# Redesigning a minibinder against a Burkholderiales integrase

The starting design is a helical minibinder of 94 residues, modelled with its third and fourth helices lying against an integrase from Burkholderiales. The target sequence may cover only one domain of that protein.

Target: MNGVPEDFPRGDTAATIPGAQPKFIARKIDGRYVVGLTKEERHERWKYCEDLAQQLADRTLRKHAAGLISDFDAFYKETEQRVRGQGWDLSNEEVIWLMKRTQILAASPL

Starting binder: SLEEKKEKAKKSLDKAVNRLKKGEDPEEVIEDAEKELMEIVKNASDSEKDAVLAHVNKFEDDMFKIMKEQGASPKKLAKALMKVIYMKVKIYMQ

A model of the two together, with the target as the first chain:
Amino acid sequence: MNGVPEDFPRGDTAATIPGAQPKFIARKIDGRYVVGLTKEERHERWKYCEDLAQQLADRTLRKHAAGLISDFDAFYKETEQRVRGQGWDLSNEEVIWLMKRTQILAASPL
Amino acid sequence: SLEEKKEKAKKSLDKAVNRLKKGEDPEEVIEDAEKELMEIVKNASDSEKDAVLAHVNKFEDDMFKIMKEQGASPKKLAKALMKVIYMKVKIYMQ
């Protein structure tokens, strides 16, 4: 069963190759051409990003309980910047989704 | 202290690099390094964790080069890189 949220990235954004026309990059998988993530790949990426979001939300709640967050908007902007620099193998679209999901989870009762 | 944690992390990761150069299993080397680094960052500040993570990023680069020189398959290399990513996440979240 595929429980991946509809707003999770599909990886089908056109790639821009320097000095060439923008193109979709397709891979050949089991005799078929696939643009973006396969269903199985998307599910695995979603599980990875969801786990990261839960950990980030837990971290946010710990820092808030410790009195370390005075401005949540500034905190989330700083968190996103640090996450982009961590080398977690995330696309830009995945970081955007991750940060949105983190904020939803941190706002929910645990 | 910050400098003490940096020195300990450097020593642990230098040891890991040497084990990789000797042909030891990258997954085992990474697991052992992770255990040592998690002790170093126990109760560490964010600044101290960032300093340790800088050493992990250098280790990742060194590991990649060593494993390529040793002829590691793309699949074996991808698996080791993913284990390093999980280690970085764990340190960041500590």

On the binder's helix 3, Asp46 forms salt bridges with the target's Arg59, Lys63 and Arg82, and Asp50 also pairs with Arg82. Helix 4 supplies the packing. Its Met82 and Tyr86 lie against target Tyr48, while Ile85, Val89, Tyr92 and Met93 gather around Trp88, which sits in a target loop. Binder Lys88 hydrogen-bonds to the backbone of Gly87 in that same loop.

All structures and binding outcomes here are computational estimates, and none has been measured. Every change is in the binder, and each mutant is compared with the parent, meaning the best design up to that point.

## 1. Asp46Asn + Met93Ile

This pair is expected to hurt binding. Asn46 still touches target Arg82, but without a charge it gives up the salt bridges to Arg59, Lys63 and Arg82. Ile93 keeps methionine's contacts with target Gln55, Leu56 and Arg62, and trades Trp88 for Arg59. The missing charge is a plausible cause, though the branched isoleucine's failure to reach Trp88 could matter too.

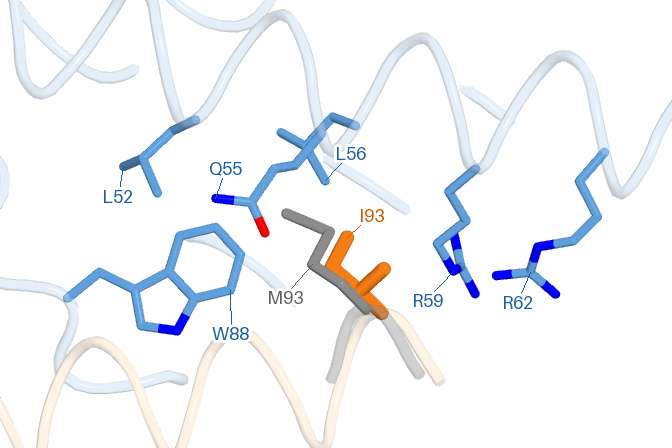
Met93Ile near target Leu56, Arg59 and Trp88, with the old side chain in gray, the new one in orange and target residues in blue. Dashes in these pictures mark polar contacts in a single prediction; only those that persist from model to model count as bonds in the text.

## 2. Met82Phe

Predicted binding stays about the same. On helix 4, methionine rests against target Tyr48, whereas phenylalanine lies against Asp89. Either the new contact offsets the old one or neither contributes much. The parent keeps Met82.

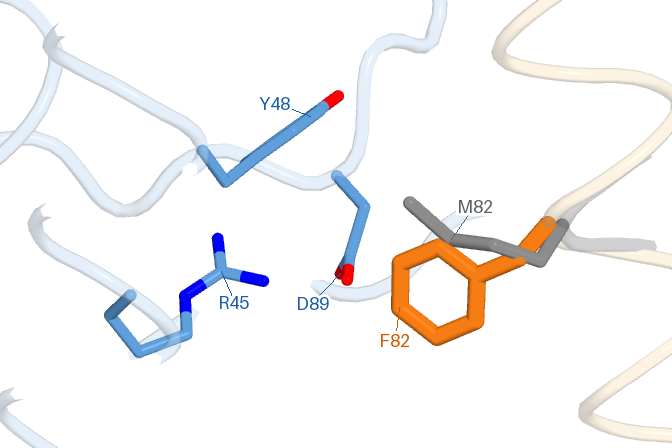
Met82Phe with target Arg45, Tyr48 and Asp89.

## 3. Tyr92Asn + Met93Tyr

The result is a large predicted loss, and the mutant cannot be placed reliably on the target. In the parent, Tyr92 packs against target Leu56, Arg59, Arg82, Gln86 and Trp88 and hydrogen-bonds to Arg59. A small, polar asparagine probably cannot fill that space, while a rigid ring at 93 may fit poorly where methionine bends between target Gln55, Leu56 and Trp88.

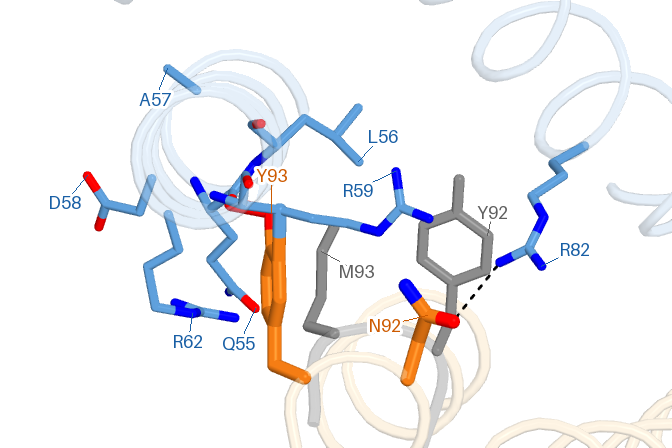
Tyr92Asn + Met93Tyr beside target Gln55, Leu56, Arg59, Arg62 and Arg82.

## 4. Ile85Val + Met93Tyr

These changes are expected to hurt badly. Both original side chains touch target Trp88, and the mutant has no trustworthy bound structure. Valine is only one carbon smaller than isoleucine, so suspicion falls on Tyr93, which this mutant shares with the previous one. Neither mutant tests it alone, however.

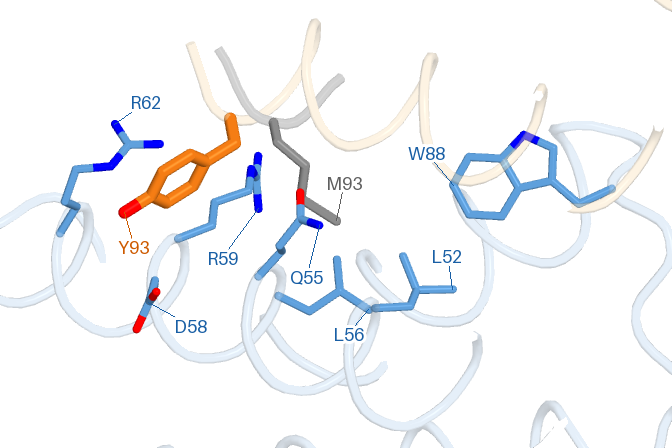
Met93Tyr among target Leu52, Gln55, Leu56, Arg59 and Trp88.

## 5. Tyr92Arg + Gln94Thr

A large loss is predicted, with no dependable binding geometry. Gln94, at the binder's tip, only grazes target Arg62, so position 92 is the likelier source. Arginine there replaces a well-packed ring and would bring a positive charge close to the target's own Arg59 and Arg82.

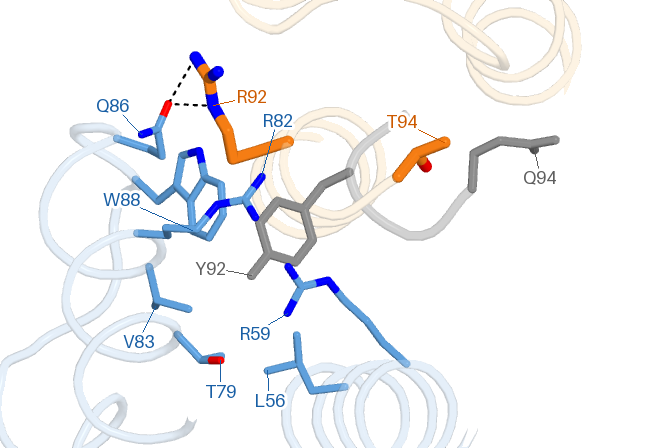
Tyr92Arg + Gln94Thr with target Leu56, Arg59, Arg82, Gln86 and Trp88.

## 6. Ile85Met + Tyr86Gly

This mutant is a predicted loss. Met85 keeps the contact with target Trp88 and also reaches Asp89, but Gly86 has no side chain to lay against Tyr48. Nearby, binder Lys88 loses its hydrogen bond to target Gly87. Glycine tends to destabilize helices, so a looser helix 4 is one possible reason, and a shift caused by the longer methionine is another.

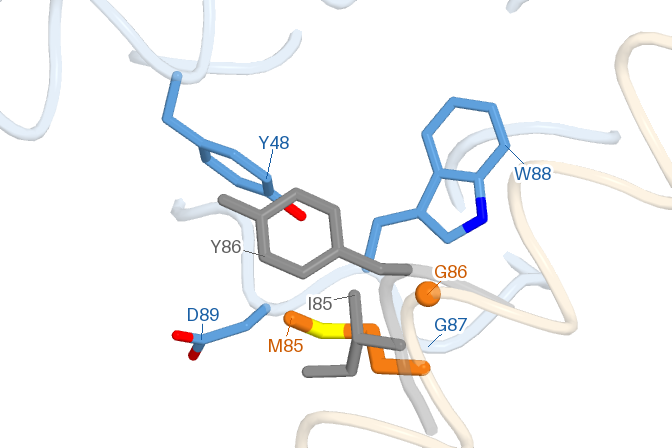
Ile85Met + Tyr86Gly near target Tyr48, Gly87, Trp88 and Asp89.

## 7. Asp46Leu + Tyr92His

Binding is expected to suffer heavily, and the model finds no convincing placement. Leucine cannot form the salt bridges that Asp46 makes with target Arg59, Lys63 and Arg82. Histidine keeps a ring at 92, but a smaller, more polar one that probably covers target Leu56 and Trp88 less well. Either change could be responsible.

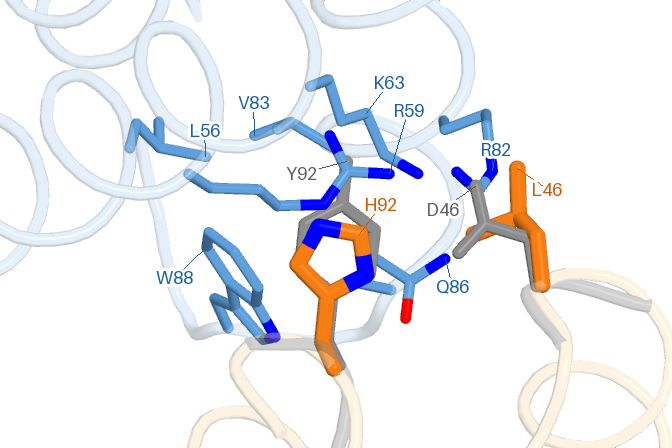
Asp46Leu + Tyr92His laid onto the parent's pose, with target Leu56, Arg59, Lys63, Arg82 and Trp88.

## 8. Met82Lys

This single change is a predicted gain, and the mutant becomes the parent. Methionine's packing on target Tyr48 disappears, and lysine makes no lasting contact in its place, so the contacts do not explain the improvement. Lysine may simply suit an exposed helix position. Together with Met82Phe, this suggests that position 82 need not touch Tyr48.

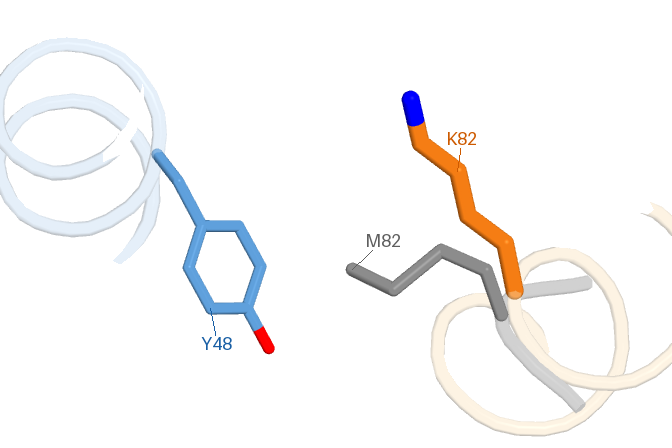
Met82Lys beside target Tyr48.

## 9. Lys10Arg

The prediction is essentially unchanged. Position 10 lies on helix 1, where neither lysine nor arginine holds a contact with the target. Exchanging one positive side chain for another away from the interface gives little reason for a difference, and Lys10 stays.

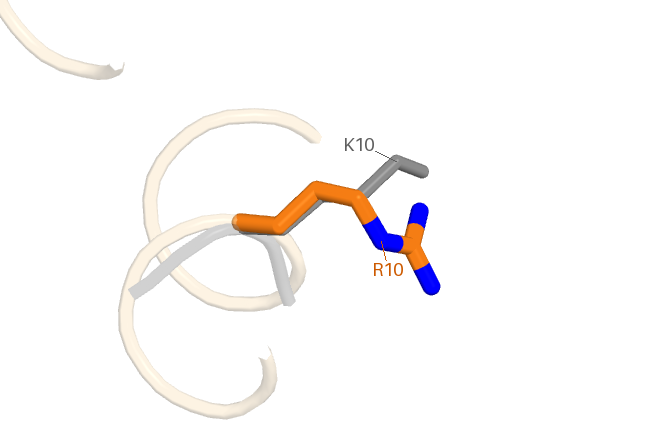
Lys10Arg, with no target residue close enough to draw.

## 10. Asp50Tyr + Tyr92His

The pair brings a large predicted loss and leaves the binder's position uncertain. In the parent, Asp50 pairs with target Arg82 while Tyr92 packs against that same arginine. A bulky, neutral residue at 50 and a smaller ring at 92 would disturb both interactions at once, and their effects cannot be separated.

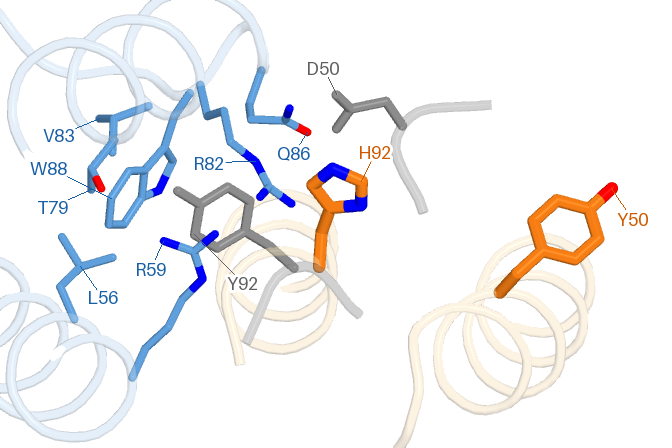
Asp50Tyr + Tyr92His around target Arg59, Arg82, Gln86 and Trp88.

## 11. Lys88Pro + Val89Ala

Together these are expected to hurt severely, and no reliable complex emerges. Proline cannot supply lysine's hydrogen bond to the target's Gly87 backbone, and it is likely to kink helix 4 in the middle of the binding face. Alanine would also strip away much of the surface that Val89 presents to target Leu52 and Trp88.

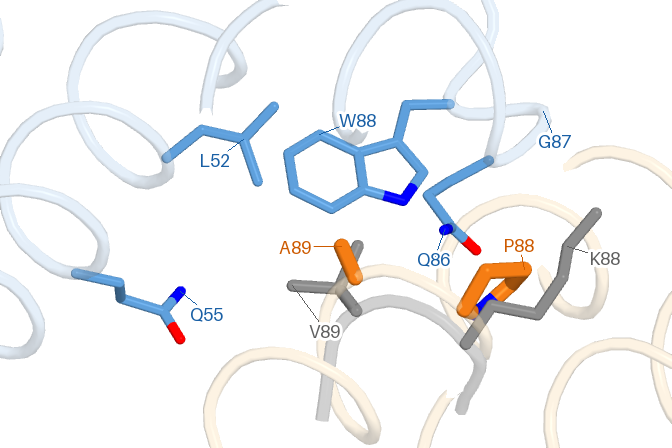
Lys88Pro + Val89Ala with target Leu52, Gln86, Gly87 and Trp88.

## 12. Asp50His + Ile85Asn

The predicted loss is large, and the binder's placement is unresolved. Histidine removes the negative charge that pairs with target Arg82. Asparagine puts a polar amide where isoleucine offers a hydrophobic surface to target Trp88. Both look like poor chemical matches, though this mutant cannot say which costs more.

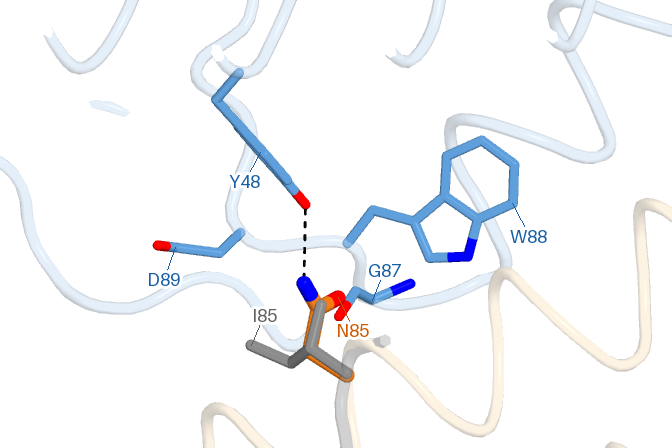
Ile85Asn near target Tyr48, Gly87, Trp88 and Asp89.

## 13. Tyr92His + Gln94Arg

Expect these changes to hurt a great deal. There is no credible bound structure to inspect, but Arg94 would add positive charge near target Arg62, which glutamine only brushes. His92 has now accompanied a large predicted loss with three different partners, which suggests that it is a poor substitute for the larger ring against target Leu56 and Trp88.

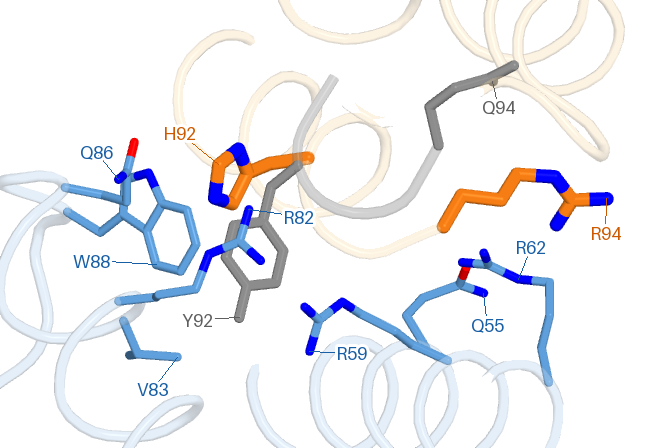
Tyr92His + Gln94Arg with target Arg59, Arg62, Arg82 and Trp88.

## 14. Lys88His

On its own, this change is expected to hurt. Lysine's hydrogen bond to the target's Gly87 backbone gives way to histidine bonds with the Gln86 backbone and Trp88, plus packing on Gln86. Meanwhile, binder Tyr92 loses touch with target Leu56. The shorter histidine may satisfy its new partners at the expense of how helix 4 sits, so added contacts need not mean better predicted binding.

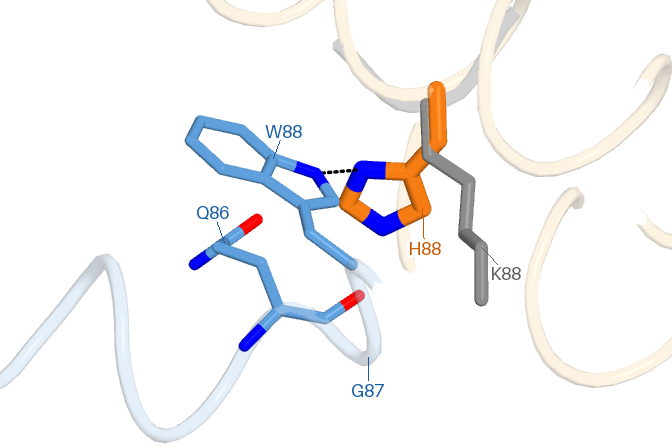
Lys88His beside target Gln86, Gly87 and Trp88.

## 15. Asp46Lys + Asp50Glu

This combination is a large predicted loss, with no well-defined binding mode. Lys46 reverses the charge facing target Arg59, Lys63 and Arg82, presumably turning attraction into repulsion. Glu50 keeps its negative charge and only lengthens the side chain that meets Arg82. The reversal is the stronger suspect, although the extra length is not tested separately.

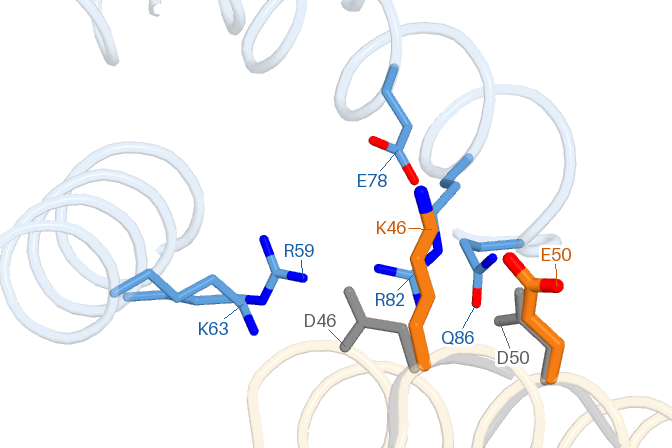
Asp46Lys + Asp50Glu laid onto the parent's pose, facing target Arg59, Lys63 and Arg82.

## 16. Asn57His + Tyr86Lys

The pair is expected to help, and both changes carry into the new parent. On helix 3, Asn57 hardly reaches target Gln86, whereas the histidine ring packs against it. On helix 4, Lys86 gives up tyrosine's contact with target Tyr48 and gains no stable replacement.

The gain could come from either change. It does suggest that Tyr48 packing is dispensable, so the loss in mutant 6 more likely reflects glycine's effect on the helix or the accompanying Met85.

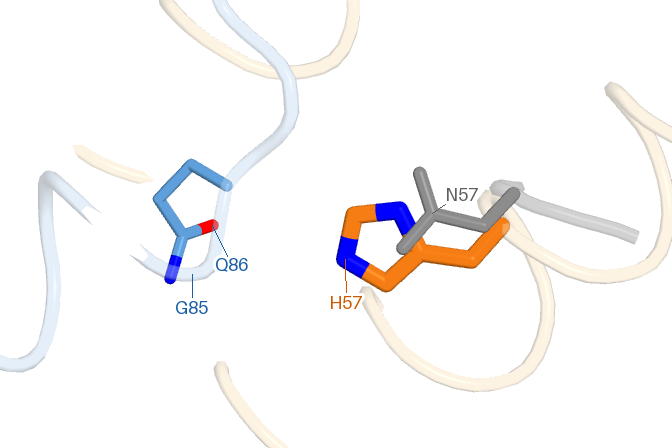
Asn57His next to target Gly85 and Gln86.

## 17. Asp46Tyr + Tyr92Glu

A large loss is predicted, and the mutant has no reliable position on the target. Tyr46 removes the acid from the target's basic cluster. Glu92 might seem a good partner for target Arg59 and Arg82, but it would sacrifice the ring and put a charge against Leu56 and Trp88. Whatever attraction it offers does not appear to make up for the combined disruption.

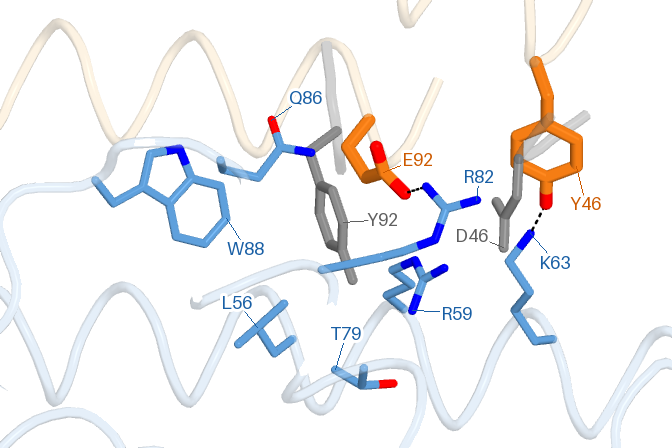
Asp46Tyr + Tyr92Glu with target Leu56, Arg59, Lys63, Arg82 and Trp88.

## 18. Pro74Glu + Tyr92Phe

Here there is a predicted gain, and this mutant takes over as parent. Phe92 preserves tyrosine's packing on target Leu56, Arg59, Arg82, Gln86 and Trp88. The starting design's hydrogen bond from Tyr92 to Arg59 is already absent in the parent, so dropping the hydroxyl probably costs little.

Neither proline nor glutamate at 74 keeps a contact with the target, though the swap could affect helix 4 itself. The contacts do not reveal which change provides the benefit.

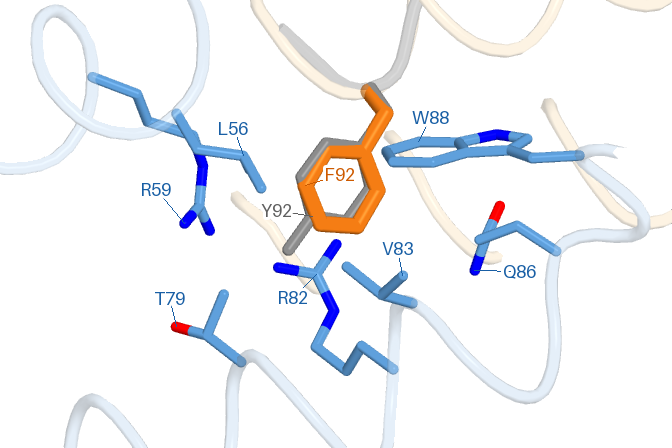
Tyr92Phe among target Leu56, Arg59, Arg82, Gln86 and Trp88.

## 19. Phe92Trp + Met93Tyr

These changes are expected to hurt sharply, and the binder can no longer be placed with confidence. Both enlarge side chains that already lie against target Leu56 and Trp88, so crowding is a reasonable guess. Because Tyr93 also appears in mutants 3 and 4, both large predicted losses, tryptophan at 92 cannot be judged on its own. The parent stays.

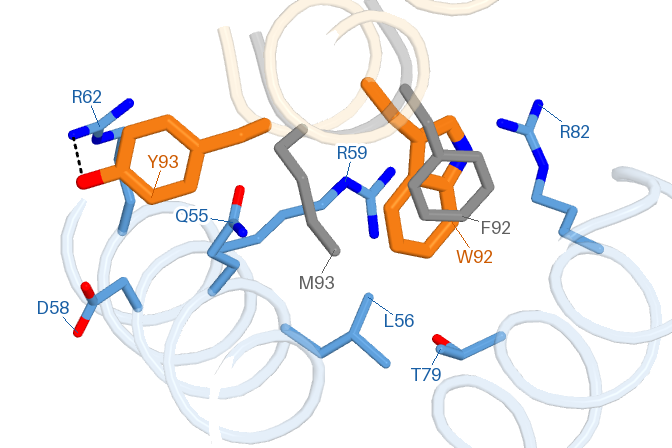
Phe92Trp + Met93Tyr near target Gln55, Leu56, Arg59, Arg62 and Arg82.

## The best design and what the target wants

The best design is mutant 18, which differs from the start by Asn57His + Pro74Glu + Met82Lys + Tyr86Lys + Tyr92Phe. It represents a large predicted gain over the starting binder, and its interface is modelled with confidence.

Final binder: SLEEKKEKAKKSLDKAVNRLKKGEDPEEVIEDAEKELMEIVKNASDSEKDAVLAHVHKFEDDMFKIMKEQGASEKKLAKALKKVIKMKVKIFMQ

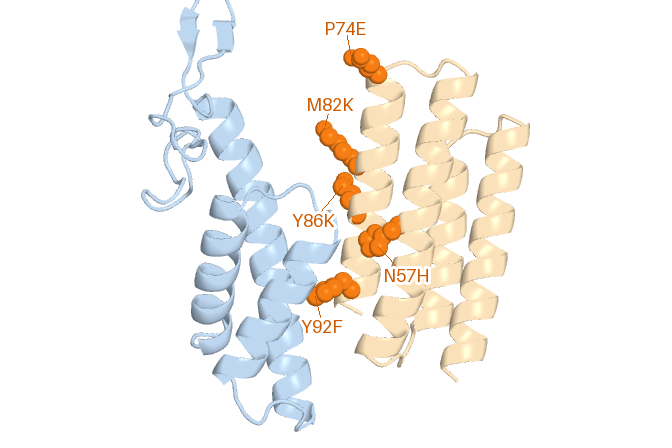
The final complex, with the target in pale blue, the binder in pale orange and side chains that differ from the start as orange spheres.

The predictions favor acidic side chains on helix 3, with Asp46 facing target Arg59, Lys63 and Arg82, and Asp50 sharing Arg82. On helix 4 they favor close hydrophobic packing around target Trp88, Leu52 and Leu56. That means Ile85 and Val89, a six-membered aromatic ring at 92 and a flexible methionine at 93, whose backbone also hydrogen-bonds to target Arg62.

At the edge of that patch, binder Lys88 bonds to the backbone of target Gln86 and Gly87 and is preferred over histidine. Histidine at 57 adds packing on Gln86. Binder positions 82 and 86 can both be lysine, with no apparent need to cover target Tyr48.

The predictions argue against removing or reversing the negative charges at 46 and 50, placing small polar or charged residues at 92, putting tyrosine at 93, and introducing glycine or proline into the binding face of helix 4. Those warnings come from paired changes, so they are firmest where the same pattern recurs with different partners, as it does at binder positions 46, 92 and 93.